# Substitutions in a nanobody against the UvrC GIY-YIG domain

The target was the GIY-YIG domain of UvrABC system protein C from *Prochlorococcus marinus*.

Target sequence: NDPGCYLMKDGEDRLLYVGKSKKLRNRVRSYFRSGNELSPRISLMVRQVADIELIVTDNESEALTLESNLIKSHQPYFNV

Starting nanobody, numbered sequentially along its chain: EVQLVESGGGLVQAGGSLRLSCVASGITSELLNTAWYRQPPGNERDWVATILRGEIIYADSVKGRFTVSRDNAKNTLYLQMNSLEPEDTATYYCWDRVNQIWGQGTLVTVSS

Here is the predicted structure of the unmutated complex.
């Protein structure tokens, strides 16, 4: 349950959303847990998810940098 | 149209095992972003597992005891439940998150 980034992908392997977390597995599960409080936009994104890729980093600072680079290079539809 | 039908529920003693099935119709592709939920008597539906292409994500309360598998040729998801406890008593549902379709549910009762 490591720090890093999670990449949410649709059924055609398109990148929908990139996020980061101190505890990747916990963060990913929170999107699917009962009673979660997802915004309408994020809820719509989750309906499209077919696959999730995890990239483990050594610490939160590296996760933040990786997240920023992934967002800049891919411009995922559901990232602001 | 998408339809989901659960089966395999029943009465089982604590420590026992049971396998549930969810048969899907009207789906043109893989059974992706489908989930198992359960509703204990008198309580809200509670998430059990989500099925994605390369992995299955489990709730902590069932990890290690429950295993999901699928048979794409039969459009069927399975939930293998081992080491059952009375707290696992619930109606179990499969859910297609993409189409927002629930099955009718199948009741599992675990006696002590």

All structures and binding outcomes here were computed predictions rather than measurements.

## Mutant 1

Changing the binder's Arg97 to Tyr and Val98 to Ile, both in CDR3, was predicted to impair binding severely. In the parent, here the starting nanobody, Arg97 lay against target Phe32, Val46 and Arg47, while the binder's Val98 backbone hydrogen-bonded to that arginine. The mutant could not be placed reliably, so its contacts were unknown, and the parent was kept.

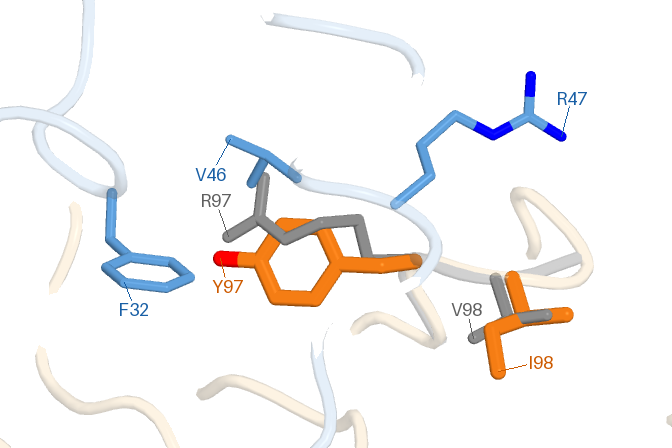
Arg97 to Tyr and Val98 to Ile on the parent's pose, with old side chains gray, new ones orange, and target Phe32, Val46 and Arg47 blue. Only one of the repeated predictions is pictured each time, with dashes for its possible hydrogen bonds; only those that persist from model to model count as bonds in the text.

## Mutant 2

A binder carrying Thr50 to Phe and Gly54 to Asn in CDR2, plus Arg97 to Phe, ranked far lower than the parent. Thr50 had rested on target Phe32, and binder Gly54 had only grazed target Asp51. No dependable complex emerged, possibly because two added rings crowded target Phe32.

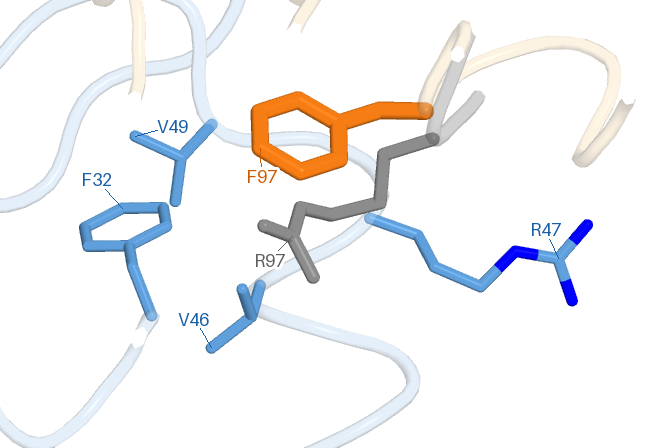
Arg97 to Phe, overlaid on the parent's pose beside target Phe32, Val46, Arg47 and Val49.

## Mutant 3

The binder substitutions Asn33 to Trp in CDR1, Leu52 to Val in CDR2 and Val98 to Gln were predicted to be highly damaging. Asn33 had hydrogen-bonded to the backbone of target Val46 and Val49, and binder Leu52 had covered the target stretch from Val49 through Ile52. Tryptophan cannot mimic a small amide and valine has less reach than leucine, either of which might explain the uncertain docking.

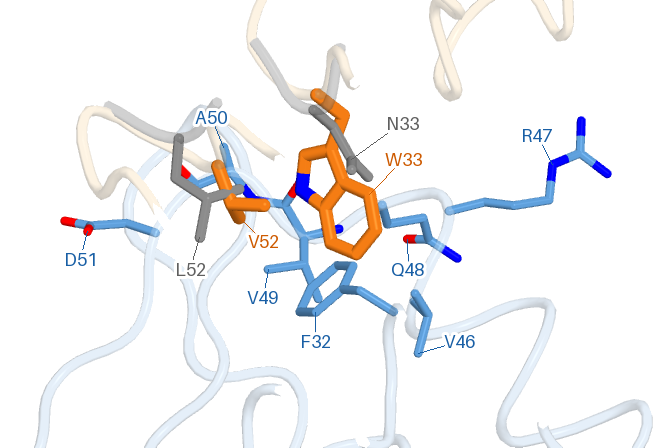
Asn33 to Trp and Leu52 to Val on the parent's pose, near target Phe32 and Val46 through Asp51.

## Mutant 4

With Asn33 to His and Arg97 to Val, the binder was far inferior by the score. Both original residues had engaged target Val46, near the end of a helix, one by hydrogen bonding and the other by packing. Disturbing both may have loosened that area, though the model was too uncertain to show new contacts.

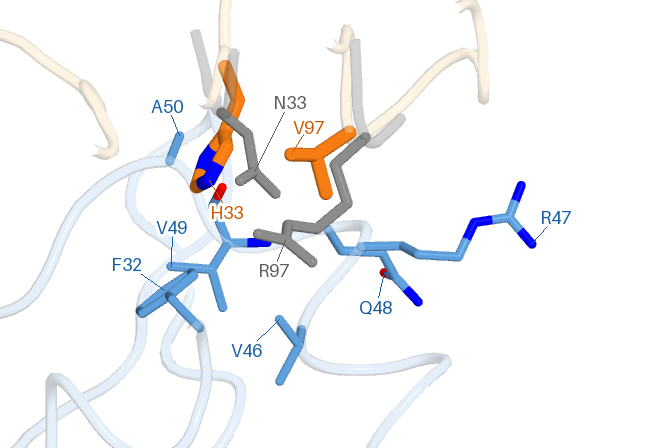
Arg97 to Val and Asn33 to His, set on the parent's pose by target Phe32, Val46, Arg47 and Val49.

## Mutant 5

Leu32 to Thr in CDR1 and Tyr58 to Asp in CDR2 were predicted to improve binding, and this mutant became the parent. Binder Thr32 leaned on target Ala50 as leucine had. Whereas the tyrosine had merely brushed target Arg29, Asp58 hydrogen-bonded to it through its own backbone and formed a salt bridge with target Arg25. Binder Arg53 also gained a salt bridge with target Asp51. An acid plausibly suited this arginine-bearing helix, but neither substitution was tested alone.

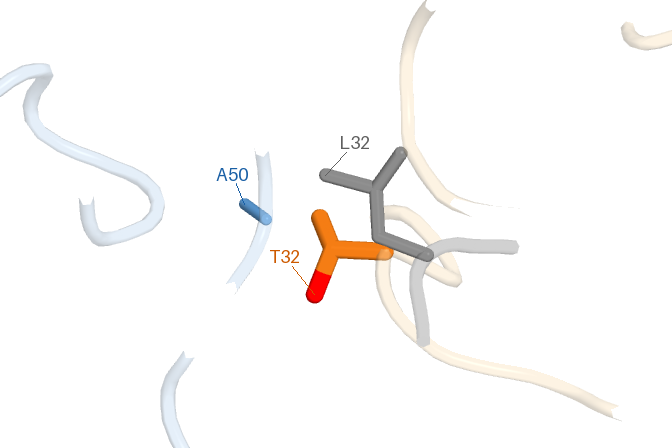
Leu32 to Thr next to target Ala50.

## Mutant 6

Three CDR2 substitutions, Leu52 to Tyr, Glu55 to Thr and Ile57 to Arg, ranked far below the new parent. Leu52 and Glu55 had lined the target strand at Asp51 and Ile52, while binder Ile57 had nestled against target Val28, Arg29 and Phe32. No convincing arrangement was found. Arginine may have been repelled by target Arg29, and tyrosine may have been too large for the leucine's place.

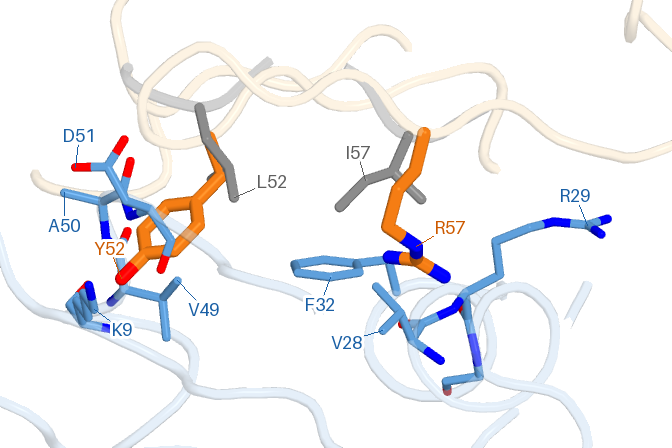
Leu52 to Tyr and Ile57 to Arg on the parent's pose, with target Val28, Arg29, Phe32 and Val49 through Asp51.

## Mutant 7

Changing binder Thr32 to Ser, Asn33 to His and Thr50 to Ser was predicted to impair binding greatly. The nanobody adopted a different pose, in which Ser32 had no consistent partner, His33 only skimmed target Val56, and Ser50 hydrogen-bonded to target Glu62. These contacts apparently did not compensate for the former ones with target Ala50, Val46, Val49 and Phe32.

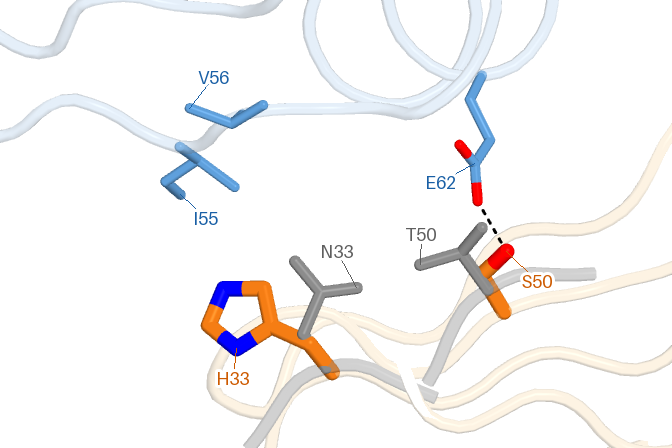
Asn33 to His and Thr50 to Ser, with the parent laid onto the mutant's pose near target Ile55, Val56 and Glu62.

## Mutant 8

The binder combining Leu52 to Ala, Asp58 to His and Gln100 to Met was markedly inferior by the score. Alanine removed most of a side chain that had covered the target strand, and histidine removed the charge paired with target Arg25. Gln100, in CDR3, had lain against target Arg47. Without a trustworthy pose, it was unclear whether methionine could do likewise.

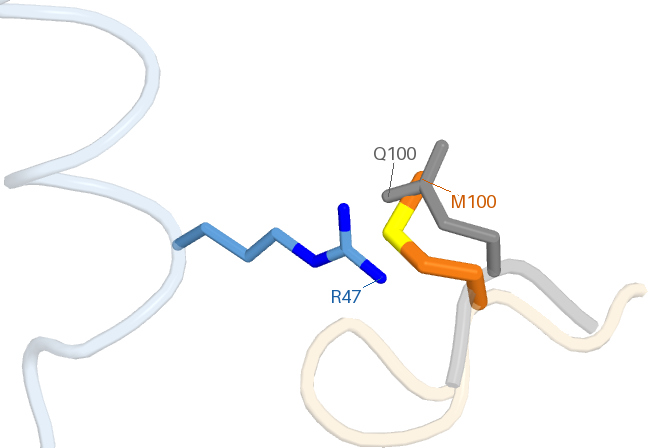
Gln100 to Met, superposed on the parent's pose beside target Arg47.

## Mutant 9

Asn33 to Phe, Ile57 to Leu and Gln100 to Arg in the binder were predicted to be very damaging. The complex was poorly defined, so the reasons could only be inferred. Phenylalanine lacked the amide that had bonded to the target backbone, leucine altered the shape facing target Phe32, and arginine put positive charge where glutamine had touched target Arg47.

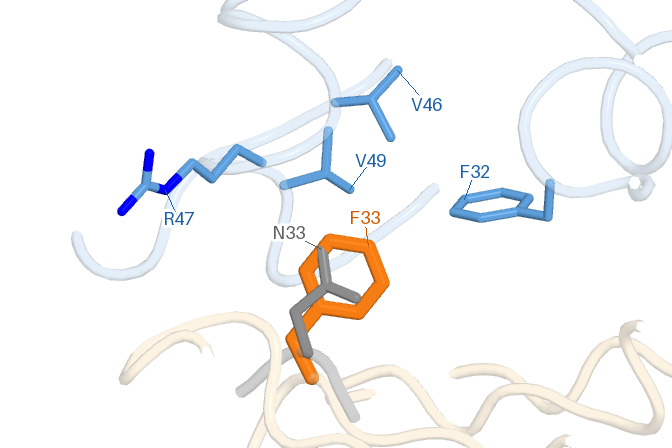
Asn33 to Phe on the parent's pose, among target Phe32, Val46, Arg47 and Val49.

## Mutant 10

The binder ranked much lower with Thr50 to Val, Leu52 to Phe and Arg97 to Val. The original residues had together covered target Phe32, Val46 and the neighbouring strand. The replacements were all hydrophobic yet gave no credible complex, suggesting that this largely nonpolar surface also demanded the right shapes.

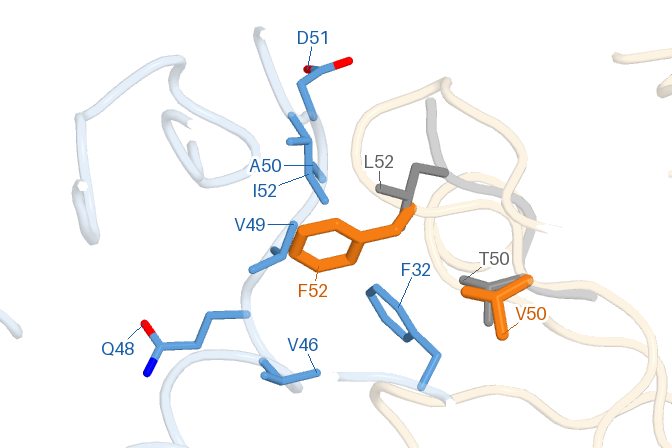
Leu52 to Phe and Thr50 to Val on the parent's pose, facing target Phe32, Val46 and Gln48 through Ile52.

## Mutant 11

Arg53 to Ser, Ile57 to Glu and Arg97 to Leu in the binder were predicted to impair binding sharply. Arg53, in CDR2, had hydrogen-bonded to the backbone of target Gly11 and paired with target Asp51. Serine offered neither that reach nor that charge, but the other substitutions also replaced residues that had packed against the target, so the failure to dock reliably had no single clear cause.

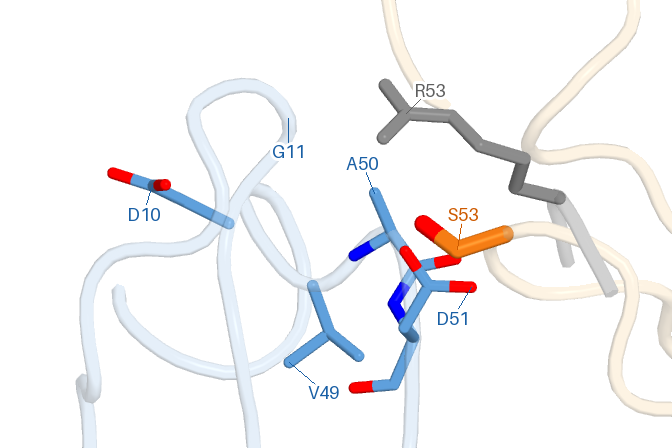
Arg53 to Ser, placed on the parent's pose near target Asp10, Gly11, Ala50 and Asp51.

## Mutant 12

Changing binder Asn33 to Ser and Asp58 to Lys gave a mutant far inferior by the score. Its placement was doubtful. Serine may have been too short to reach the backbone of target Val46 and Val49, while lysine reversed the charge facing target Arg25 and Arg29, probably turning attraction into repulsion.

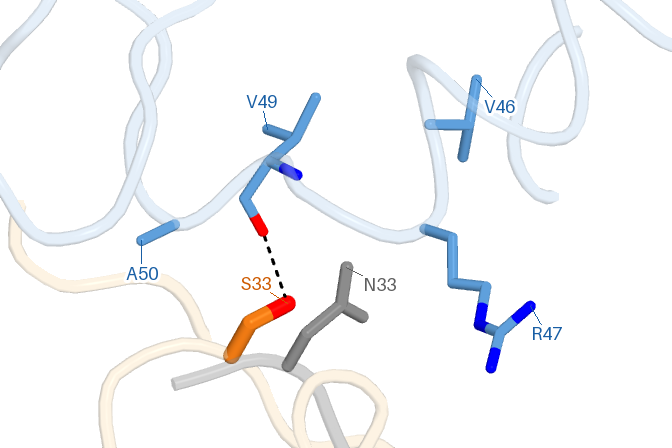
Asn33 to Ser with target Val46, Arg47, Val49 and Ala50.

## Mutant 13

The binder substitutions Gly54 to Ser, Glu55 to Leu and Val98 to Thr were predicted to be advantageous and were carried forward. Ser54 kept glycine's backbone hydrogen bond to target Asp51 and added one from its hydroxyl. Leu55 gave up a hydrogen bond to the backbone of target Ile52 but still packed against that residue, and it removed a negative charge beside target Asp51, which may have relieved repulsion.

Elsewhere, binder Arg53 gained a salt bridge with target Asp13. There were losses too, as binder Thr98 made no stable contact and Asn33 no longer bonded to the target backbone.

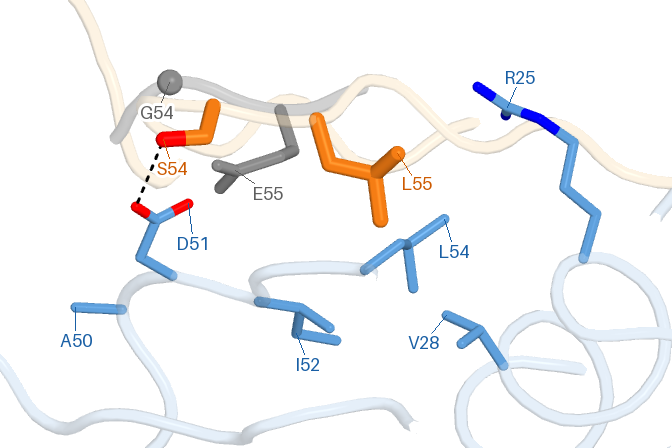
Glu55 to Leu and Gly54 to Ser near target Arg25, Asp51, Ile52 and Leu54.

## Mutant 14

Leu52 to Trp, Arg53 to Leu and Ser54 to Tyr in CDR2 ranked far lower than the parent, now mutant 13. All three original residues had contacted target Asp51. Leucine could not maintain the arginine's salt bridges to target Asp13 and Asp51, and two bulky rings may have pushed the loop off the strand, although no reliable structure was available to confirm this.

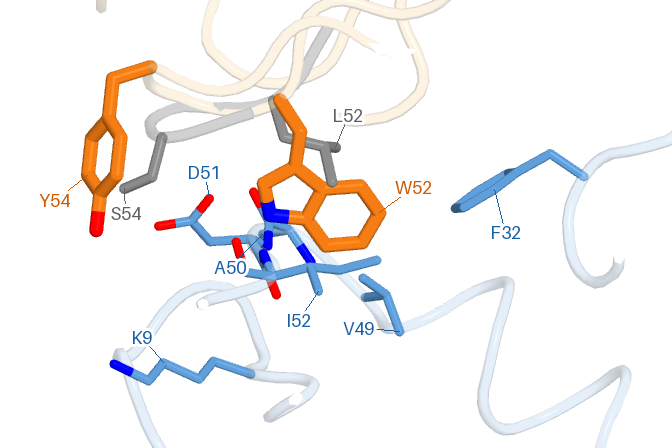
Leu52 to Trp and Ser54 to Tyr on the parent's pose, with target Lys9, Phe32 and Val49 through Ile52.

## Mutant 15

Thr34 to Leu, Ser54 to Gly and Asn99 to Leu in the binder were predicted to be tolerated, leaving the ranking about level and the parent in place. Positions 34 in CDR1 and 99 in CDR3 had no persistent target contact before or after. Gly54 retained only the backbone hydrogen bond to target Asp51, which suggested that the serine hydroxyl was dispensable.

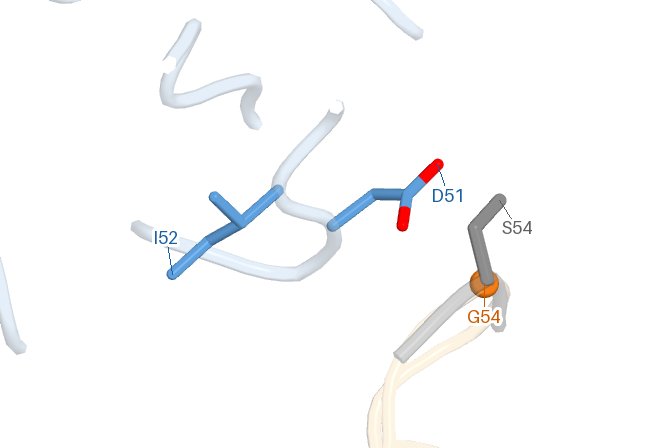
Ser54 to Gly beside target Asp51 and Ile52.

## Mutant 16

A binder with Leu55 to Gln and Asp58 to Thr ranked about the same as the parent and was not adopted. Gln55 packed against target Ile52 and Leu54 and added hydrogen bonds to target Arg25 and the Ile52 backbone. Binder Thr58 kept the backbone bond to target Arg29 but lost the salt bridge that aspartate made with it in this parent. The gains and the loss may have cancelled, or each may have mattered little.

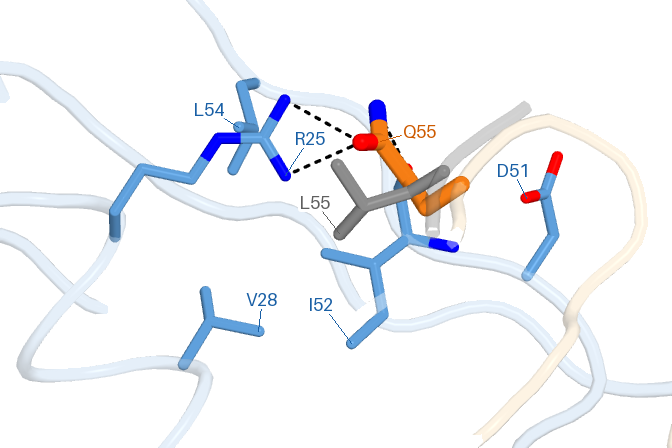
Leu55 to Gln among target Arg25, Val28, Asp51, Ile52 and Leu54.

## Mutant 17

Thr50 to Tyr and Ser54 to His in CDR2 were predicted to be strongly damaging. The contacts did not readily explain this, since Tyr50 still met target Phe32 and His54 still hydrogen-bonded to target Asp51. The added bulk may have shifted the fit, as framework Trp47 lost its packing with target Arg29 and binder Arg53 its salt bridge with target Asp13.

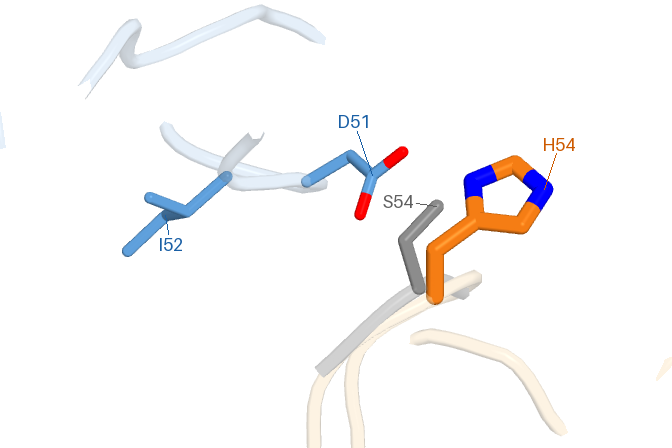
Ser54 to His alongside target Asp51 and Ile52.

## Mutant 18

With Thr34 to Val and Gln100 to Glu, the binder was superior by the score, and both substitutions were kept. Gln100 had lacked a regular partner in this parent, whereas Glu100 lay against target Arg47 and formed a salt bridge with it. Binder Thr32 and Asn33 gained hydrogen bonds to the target backbone, while Arg53 lost its salt bridge to target Asp51. The new charge pair seemed the likelier cause, because binder position 34 still made no lasting contact, but an indirect effect of valine remained possible.

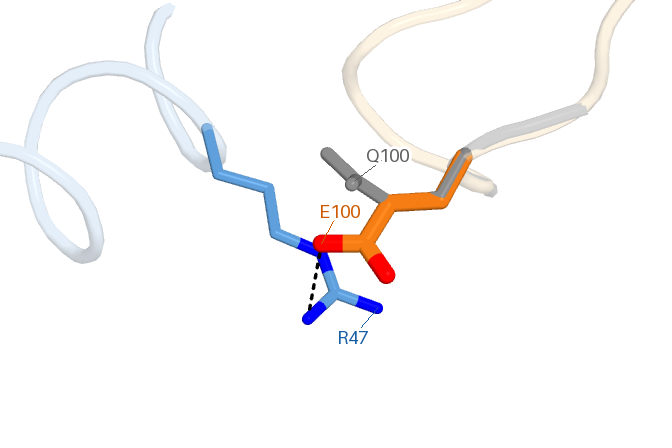
Gln100 to Glu beside target Arg47, with the earlier binder laid onto the mutant's pose.

## The final design

Mutant 18 was the best design, ranking far higher than the start with a confidently predicted interface. It carried Leu32 to Thr, Thr34 to Val, Gly54 to Ser, Glu55 to Leu, Tyr58 to Asp, Val98 to Thr and Gln100 to Glu.

Final sequence: EVQLVESGGGLVQAGGSLRLSCVASGITSELTNVAWYRQPPGNERDWVATILRSLIIDADSVKGRFTVSRDNAKNTLYLQMNSLEPEDTATYYCWDRTNEIWGQGTLVTVSS

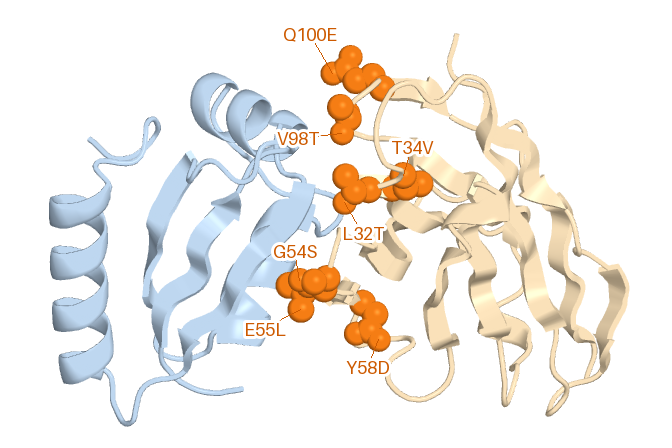
The whole final complex, with the target pale blue, the binder pale orange and side chains that differ from the start as orange spheres.

## What the target wanted from a binder

The predictions favored preserving the packing core, with binder Trp47, Thr50 and Ile57 around target Phe32, binder Leu52 along target Val49 through Ile52, and the long binder Arg97 against target Val46 and Arg47. They also favored keeping the small amide of binder Asn33 near the target backbone and the positive charge of binder Arg53 near target Asp13 and Asp51. These preferences were inferred from combined substitutions, and Trp47 was never varied.

Around that core, the predicted gains accompanied better charge matching. The favored binder had an acid at position 100 for target Arg47, an uncharged leucine or glutamine at 55 near target Asp51, and a small serine or glycine at 54. Aspartate at 58 suited the helix bearing target Arg25 and Arg29, although its salt bridge was absent from the final model and threonine was tolerated alongside Gln55.

The combinations to avoid, by these predictions, put aromatic rings at binder positions 33, 50, 52, 54 or 97, shortened Leu52 or Arg97, or aimed positive charge at the target's arginines from positions 57, 58 or 100.